Designing an antibody against an ArsR-type helix-turn-helix protein

The target is an HTH arsR-type domain-containing protein from a Planctomycetota bacterium, and the sequence used may be just one domain of it. The binder is an antibody Fv.

Target sequence: MELDRLIHERVRLGIVSALAVNGSLTFTDLRSLLGTTDGNLSAHARRLEDAGYVLCRKTFEGRTPKTEYQLTDIGRQELNAYLNHMEAIIQATRD

Starting design: VH: QVHLVQSGAEVKKPGASVKVSCKASGYTFTDYAIHWVRQAPGQRLEWMGWILLRYGRTRYSQKFQDRVTITRDTSASTAYMELSSLRSEDTAVYYCALTSQVSPEPKILIWGQGTMVTVSS VL: DIVMTQSPDSLAVSLGERATINCKSSQNLIYYFDGKNALAWYQQKPGQPPKLLFYWASTRASGVPDRFSGSGSGTDFTLTISSLQAEDVAVYYCHQYYNTKSTFGGGTKVEIK

The predicted pose of the binder on its target:
């Protein structure tokens, strides 16, 4: 019973969880929700993107560049496995 | 809308390799994943692996990981599945199938027409 | 691996009568965070690729007639054809996408009695 090492990290867990609840979020939205620096967020989001857990799209709102993230189907599946694993651990501590 | 067109039927000898192509049209190629699924005559559908078209990342079924390679050419809007060390039990129809990676909407699976691969002495 | 078991293997039903196809998974298919069942139904006619009927167990795909319905939750799922038509003769498959190693049921062949 082994937790996903990519998701089992404070910032990355925050990213995938926020995206699962909200559908898609901008870089600015994620930074605000997670209370982290641009560099730290960017590095962790890149690791998730390289693994195929999140998708990053660059668009514009008027003339303003806009980076949006969303969870891929594979990201949803791996987050679900992570959460089921955590639930099993919690149950084991109560039994 | 989105169409998947696969390469034509192949006849191969045991020990050879086959490479099946799957050309996608009518959409932004990189927003999807391509799955490869085969079906031997009279048998159930068998998942072989997938590729994320934007990043090239792959995942393979344990059964096939030693013999299957899935690739893509984004400039040609084409995904490929190569199966090596063919055996007679690899005789099957091979399908590519497409899922969206960019929408919170329900997963939509569009299938190619299938490619018959026959492995015989 | 998640094993998907369909029953019956084949089913003969008179035109206009109800056809009921069952699918059982070896584990719960409910996503933890949104409560949705990661299960799809496909129809496959001879010489054709599969066609999506339902996803999330009960959500109808575009163009699927109202006589088809998908139901169930957790480990037990049902595809129902309320009034069988001639064009519904096919093999029907359930499919789990709960994890990245997806699996299909063995299929249920539906024929006219």
């Amino acid at each position: 019973m082994e937790l996903d090492r990519l998701i089992h990290e404070r910032v990355r867990l925050g990213i995938v969880s926020a995206l699962a609840v909200n559908g898609s979020l901008t870089f600015t939205d994620l930074r605000s929700l997670l209370g982290t620096t641009d560099g730290n967020l960017s590095a962790h989001a890149r690791r998730l993107e390289d693994a195929g857990y999140v998708l990053c799209r660059k668009t514009f709102e008027g003339r303003t560049p806009k980076t949006e993230y969303q969870l891929t189907d594979i990201g949803r599946q791996e987050l679900n496995a992570y959460l089921n694993h955590m639930e099993a651990i919690i149950q084991a501590t109560r039994d | 809308q989105v169409h998947l067109v696969q390469s034509g039927a192949e006849v191969k000898k045991p020990g050879a390799s086959v490479k099946v192509s799957c050309k996608a049209s009518g959409y932004t190629f990189t927003d999807y994943a391509i799955h490869w699924v085969r079906q031997a005559p009279g048998q159930r559908l068998e998942w072989m692996g997938w590729i994320l078209l934007r990043y090239g990342r792959t995942r393979y079924s344990q059964k096939f990981q030693d013999r299957v390679t899935i690739t893509r050419d984004t400039s040609a809007s084409t995904a490929y599945m190569e199966l090596s060390s063919l055996r007679s039990e690899d005789t099957a129809v091979y399908y590519c199938a497409l899922t969206s990676q960019v929408s919170p909407e329900p997963k939509i699976l569009i299938w190619g027409q299938g490619t018959m691969v026959t492995v015989s002495s | 691996d998640i094993v998907m078991t369909q029953s019956p293997d084949s089913l003969a039903v008179s035109l206009g009568e109800r056809a009921t196809i069952n699918c059982k998974s070896s584990q719960n298919l409910i996503y933890y965070f949104d409560g949705k069942n990661a299960l799809a139904w496909y129809q496959q006619k001879p010489g054709q690729p599969p066609k999506l009927l339902f996803y999330w167990a009960s959500t109808r795909a575009s163009g699927v007639p109202d006589r088809f319905s998908g139901s169930g939750s957790g480990t037990d799922f049902t595809l129902t054809i309320s009034s069988l038509q001639a064009e519904d003769v096919a093999v029907y498959y359930c499919h789990q996408y709960y994890n990245t190693k997806s699996t299909f049921g063995g299929g249920t062949k539906v024929e006219i009695k």

The site spans a helix end at E49 to A51, the loop residue G52, strands at V54 to R57 and Q70 to L71, and, beyond T72, one face of a helix running from D73 to E87. Antibody residues carry H: for the heavy chain or L: for the light chain, numbered sequentially along each, while target residues have no prefix. Every structure and binding outcome here is computed rather than measured. Each trial is built on and compared with the current lead, initially the starting design.

Problem, trial 1. What do H:R57W in CDR-H2 and L:Y98S in CDR-L3 do together?

Solution. The modelled interaction gets much weaker. In the lead, H:R57 rests against A51 and hydrogen-bonds to its backbone, while L:Y98 hydrogen-bonds to N80 and N84. Tryptophan lacks arginine's flexible reach, and serine is far shorter than tyrosine. The variant has no reliable pose, and either swap could be responsible.

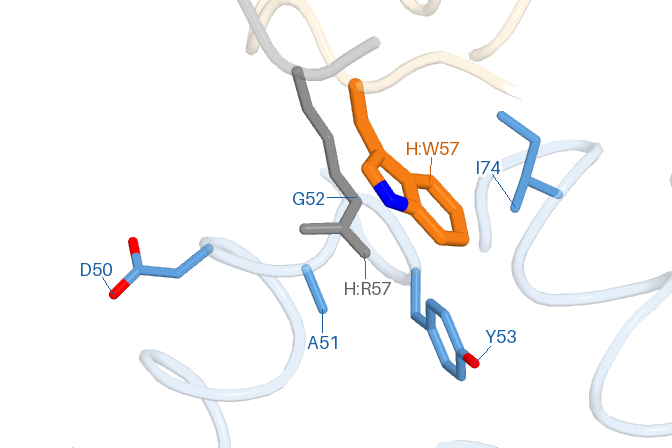
H:R57W near D50, A51 and G52; close-ups show the old side chain in gray, the new in orange and target residues in blue. Dashes in these pictures mark polar contacts in a single prediction; the text goes by what most predictions agree on, which may be fewer bonds.

Problem, trial 2. How do L:Y31H and L:Y32F in CDR-L1 fare?

Solution. Predicted affinity holds steady. L:H31 adds a hydrogen bond to N80, while L:Y98 loses its own. L:F32 gives up the hydrogen bond to E87 but keeps its backbone bond to N80 and lies along N80, L83, N84 and E87. Gains and losses may cancel.

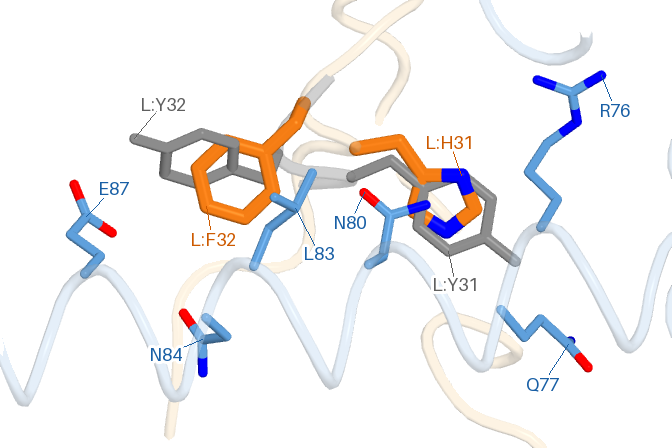
L:Y31H and L:Y32F with R76, Q77, N80, L83, N84 and E87.

Problem, trial 3. What follows from H:Q101H in CDR-H3?

Solution. The prediction is about the same. Like glutamine, histidine sits against T72 and bonds to the backbone of D73. The new bond runs from backbone to backbone, so it needs no particular side-chain group.

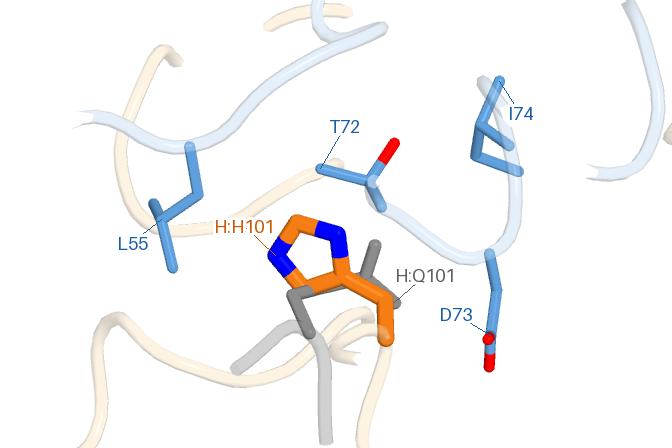
H:Q101H beside L55, T72, D73 and I74.

Problem, trial 4. What happens with aspartates in CDR-H3 and CDR-L1, H:P104D and L:Y32D?

Solution. The design comes out level in the prediction. H:104 makes no lasting target contact either way. L:D32 loses the tyrosine's contacts with N80, L83 and E87 and puts a negative charge near E87, while L:F33 slips off L83. The contacts do not explain why this costs so little.

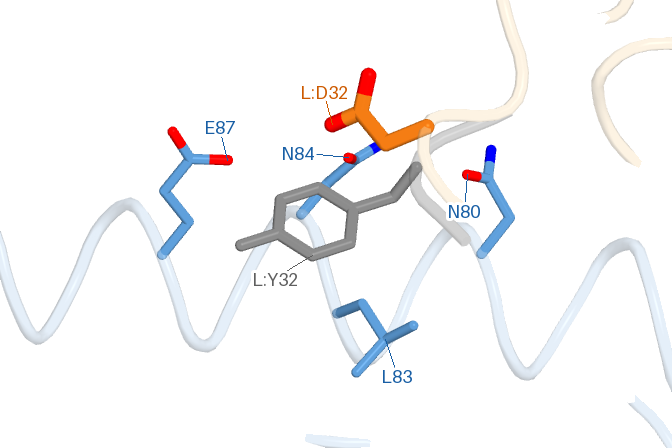
L:Y32D with N80, L83, N84 and E87.

Problem, trial 5. How does H:R54E in CDR-H2 combine with L:F33A in CDR-L1?

Solution. This is a poorer predicted binder, with no dependable pose. L:F33 nestles among A20, R76, N80 and L83, a space alanine cannot fill. H:R54 only grazes E49 and L55, but glutamate there could repel E49. The trial cannot separate these explanations.

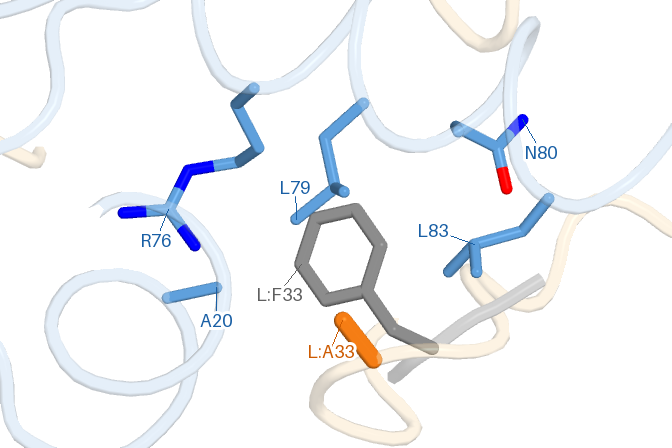
L:F33A among A20, R76, L79, N80 and L83.

Problem, trial 6. What does H:R57W do alone?

Solution. Predicted affinity falls, and again no pose is trustworthy. The arginine's bond to the A51 backbone probably matters, since exposed carbonyls at a helix end suit a positive hydrogen-bond donor. The larger drop in trial 1 suggests that L:Y98S adds harm there.

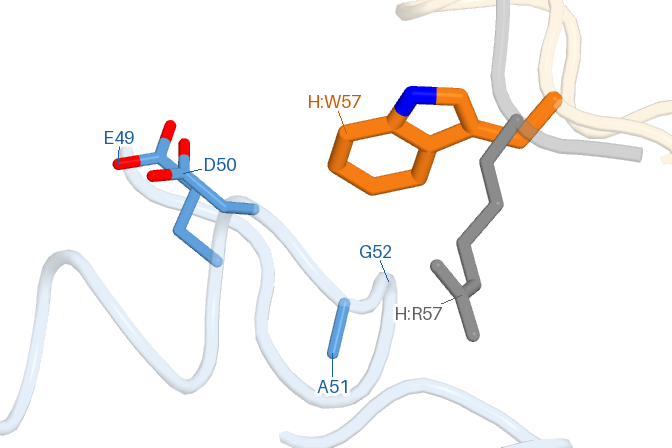
H:R57W next to E49, D50, A51 and G52.

Problem, trial 7. What comes of removing hydroxyls with H:Y55F in CDR-H2 and L:Y31F?

Solution. The modelled interaction is essentially unchanged. H:F55 loses the hydrogen bond to E49 but lies against E49 and D50. L:F31 keeps touching N80 and also reaches R76. Neither hydroxyl appears essential.

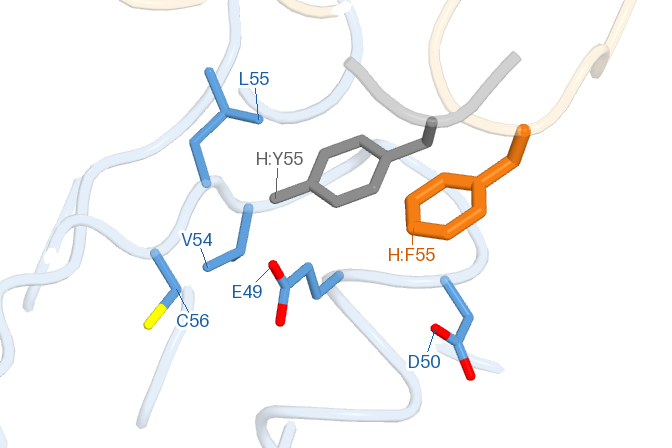
H:Y55F with E49, D50, V54, L55 and C56.

Problem, trial 8. How does the pairing of H:Y55R and L:Y98F turn out?

Solution. Predicted binding stays about where it was. H:R55 trades E49 for a salt bridge with D50, but approaches the positive R46. L:F98 loses the hydrogen bonds to N80 and N84 and leans on N84 instead. Set beside trial 1, this hints that the ring at L:98 matters more than its hydroxyl.

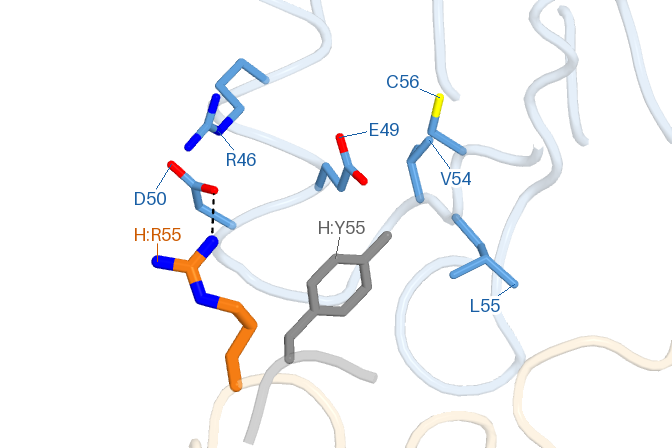
H:Y55R with R46, E49, D50 and L55.

Problem, trial 9. What is the effect of H:S103R in CDR-H3?

Solution. It is computed to be neutral. The serine has no persistent target contact here, and arginine merely brings a like charge near R76, finding no acidic partner.

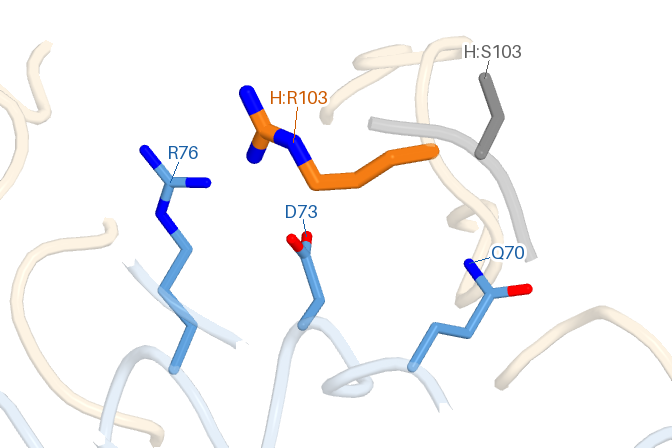
H:S103R near Q70, D73 and R76.

Problem, trial 10. What about asparagines in CDR-L1 and CDR-L3, L:Y32N and L:T100N?

Solution. Predicted affinity hardly moves. L:N32 exchanges the tyrosine's contacts for a hydrogen bond to N84. L:N100 leaves I74 and Q77 and hydrogen-bonds to E78. On this largely polar helix face, new bonds may offset lost packing.

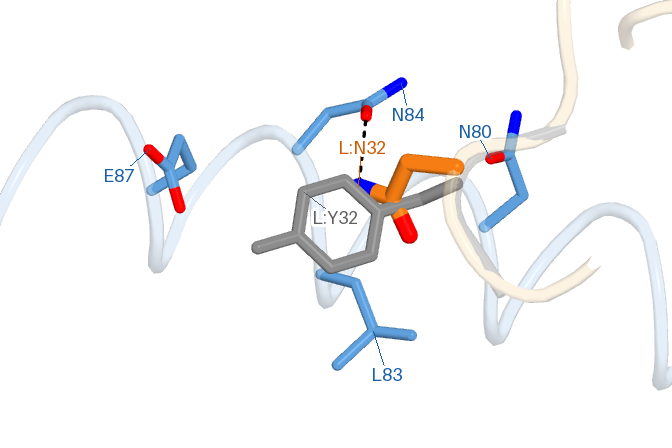
L:Y32N beside N80, L83, N84 and E87.

Problem, trial 11. How do H:L52S and H:R54Y in CDR-H2 fare?

Solution. They draw even with the lead in the prediction. H:S52 loses leucine's contact with G52 and I74, while H:Y54 settles on L55 and bonds to the C56 backbone. H:Y55 also reaches L55 and H:S103 engages L71, but CDR-L3 loses contacts with I74, Q77 and N80. Gains on the strands seem to balance losses on the helix.

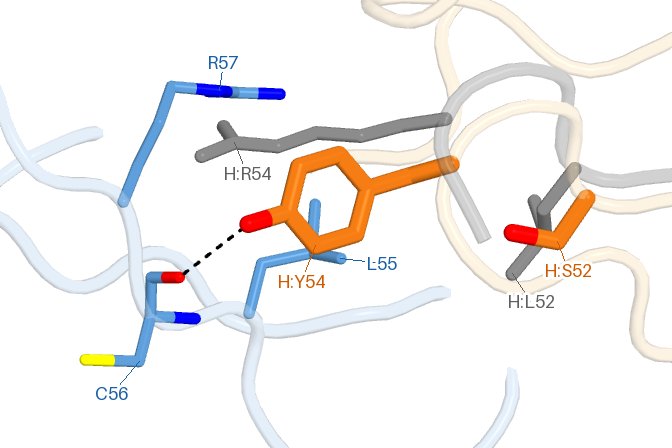
H:R54Y and H:L52S with target L55, C56 and R57, the old binder laid onto the new pose.

Problem, trial 12. What results from H:R57L with H:V102Q in CDR-H3?

Solution. The design comes out far behind in the prediction, without a credible pose. Leucine's side chain cannot donate arginine's hydrogen bond to A51. H:V102 lies against L55 and bonds through its backbone to Q70, and the longer, polar glutamine may suit that spot poorly. Neither swap is isolated.

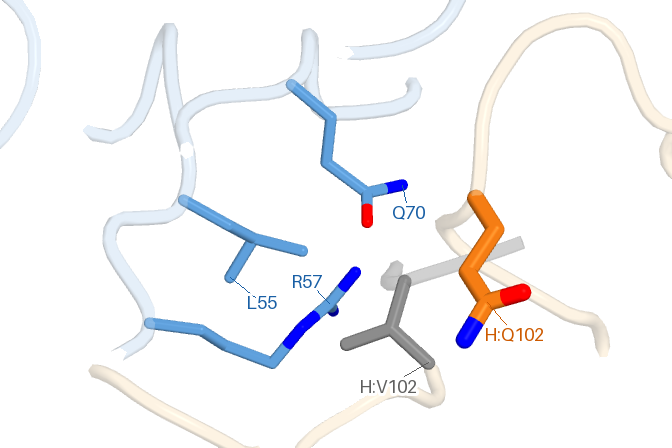
H:V102Q near target L55, R57 and Q70.

Problem, trial 13. What happens when H:Y55R accompanies H:Q101Y?

Solution. Predicted affinity falls sharply, and the pose is uncertain. H:Y55R is tolerated in trial 8, so suspicion rests on H:Q101Y or the combination. Tyrosine may be too bulky for the spot by T72 and D73 that accepts glutamine and histidine.

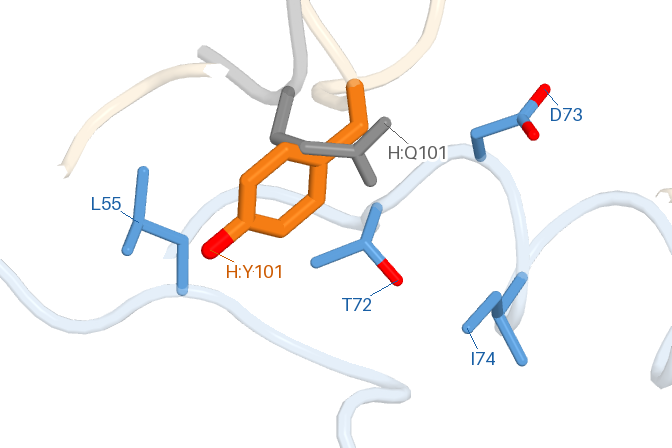
H:Q101Y with L55, T72, D73 and I74.

Problem, trial 14. What do H:S100E and H:Q101M do in CDR-H3?

Solution. The modelled interaction gets stronger, and both swaps enter the current lead. H:100 only brushes D73, before and after. H:M101 keeps the contact with T72 and bonds backbone to backbone with D73, while H:V102 now meets T72 too. A flexible, nonpolar methionine may seat the loop better, though the glutamate could also contribute.

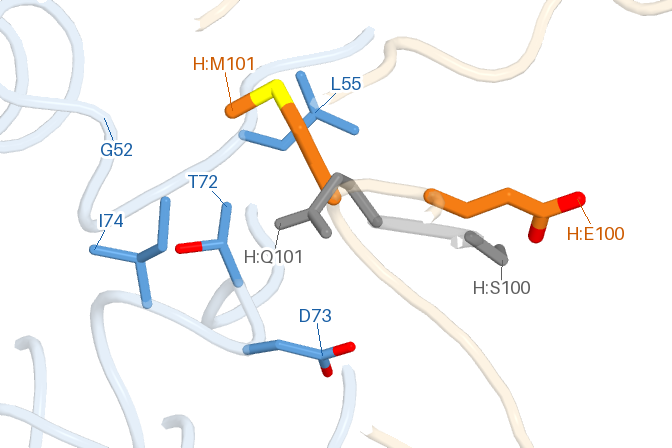
H:Q101M and H:S100E with G52, L55, T72, D73 and I74.

Problem, trial 15. How does L:Y31R compare?

Solution. The prediction shows no real change. The side chain moves from N80 to R76, where packing may offset repulsion between positive charges.

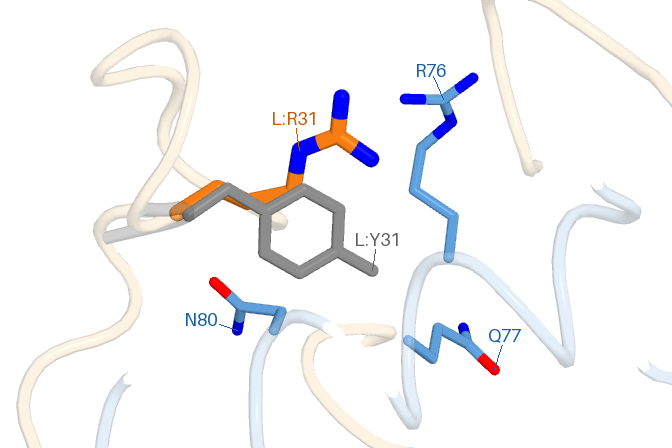
L:Y31R beside R76, Q77 and N80.

Problem, trial 16. What does L:Y97N in CDR-L3 bring?

Solution. Predicted affinity rises, and the swap is carried forward. Tyrosine bonds to Q77 only through its backbone. Asparagine keeps that bond and adds a side-chain one, a plausible source of the gain, since amides pair well. Elsewhere, H:R59 reaches I74, H:M101 reaches L55 and L:Y31 reaches R76.

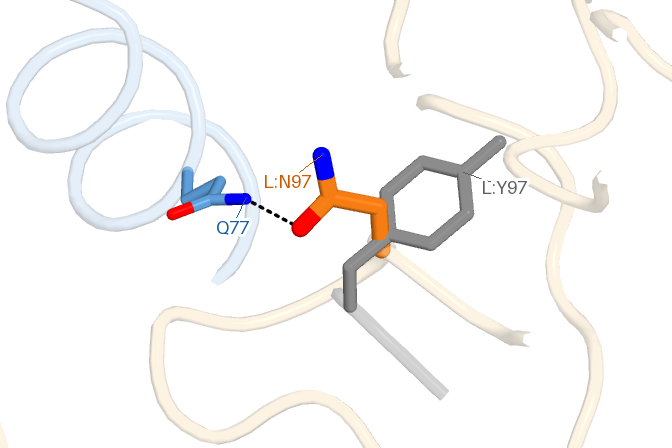
L:Y97N with Q77.

Problem, trial 17. What comes of H:F29S in CDR-H1 with L:Y31F?

Solution. This is a better predicted binder and becomes the current lead. L:F31 lies on Q77 and N80, where tyrosine lay on R76 and N80. H:29 has no stable target contact either way, but nearby H:D31 now meets L55, while H:L52 and H:R59 leave I74. Serine may let CDR-H1 shift. L:Y31F brings no gain in trial 7's different setting, and neither swap can take sole credit.

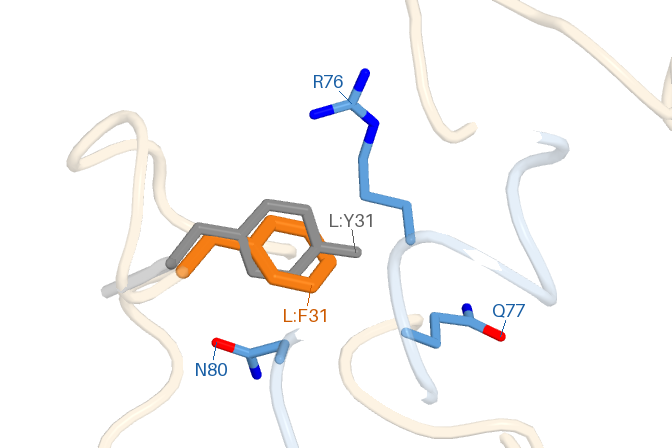
L:Y31F with R76, Q77 and N80.

Problem, trial 18. How do H:L52M and H:Y55D fare?

Solution. The pair is computed to be strongly unfavorable, and the lead stands. H:M52 touches I74 instead of G52. H:D55 loses the tyrosine's hold on E49 and L55 and only skims D50, A51 and G52. H:D31 loses its salt bridge to target R57, and H:R54 lets go of L55 and C56. A short acid probably suits the acidic E49 and D50 poorly, though methionine may share the blame.

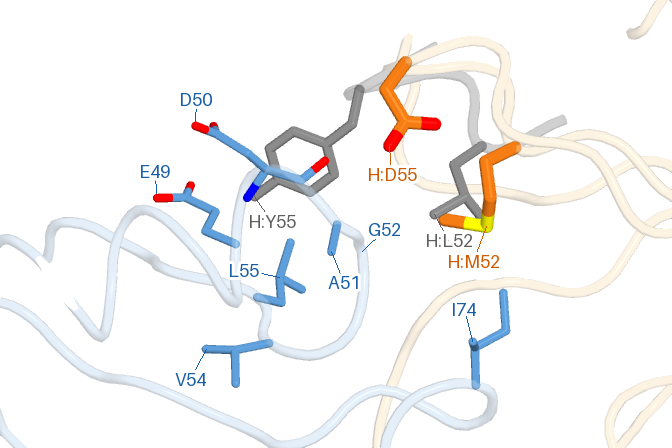
H:Y55D and H:L52M with E49, D50, A51, G52, L55 and I74.

The best design overall comes from trial 17 and carries H:F29S, H:S100E, H:Q101M, L:Y31F and L:Y97N. It is a far better predicted binder than the start, with a confidently modelled interface.

Final design: VH: QVHLVQSGAEVKKPGASVKVSCKASGYTSTDYAIHWVRQAPGQRLEWMGWILLRYGRTRYSQKFQDRVTITRDTSASTAYMELSSLRSEDTAVYYCALTEMVSPEPKILIWGQGTMVTVSS VL: DIVMTQSPDSLAVSLGERATINCKSSQNLIFYFDGKNALAWYQQKPGQPPKLLFYWASTRASGVPDRFSGSGSGTDFTLTISSLQAEDVAVYYCHQNYNTKSTFGGGTKVEIK

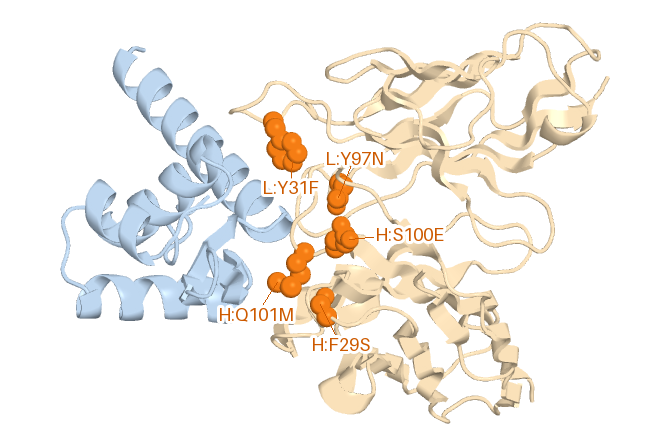
The whole final complex, with the target pale blue, the binder pale orange and side chains that differ from the start as orange spheres.

At the helix end, the predictions favor arginine at H:57, bonding to the A51 backbone. Around L55 and T72 they favor nonpolar packing from H:M101 and H:V102, with a backbone bond to D73. The final model also pairs H:D31 with target R57, H:R54 with E49 and H:R59 with E78, and lays H:W50 on I74.

Along the D73 to E87 helix, they favor a small amide at L:97 for Q77, and keeping rings at L:33 and L:98 near N80, L83 and N84, although those rings are changed only in paired swaps. L:31 and L:32 accept varied side chains, and H:55 can take tyrosine, phenylalanine or arginine.

The clearest thing to avoid is replacing H:R57 with a hydrophobic residue. On paired evidence only, the predictions also caution against acids at H:54 or H:55, tyrosine at H:101, glutamine at H:102 and small side chains at L:33 or L:98.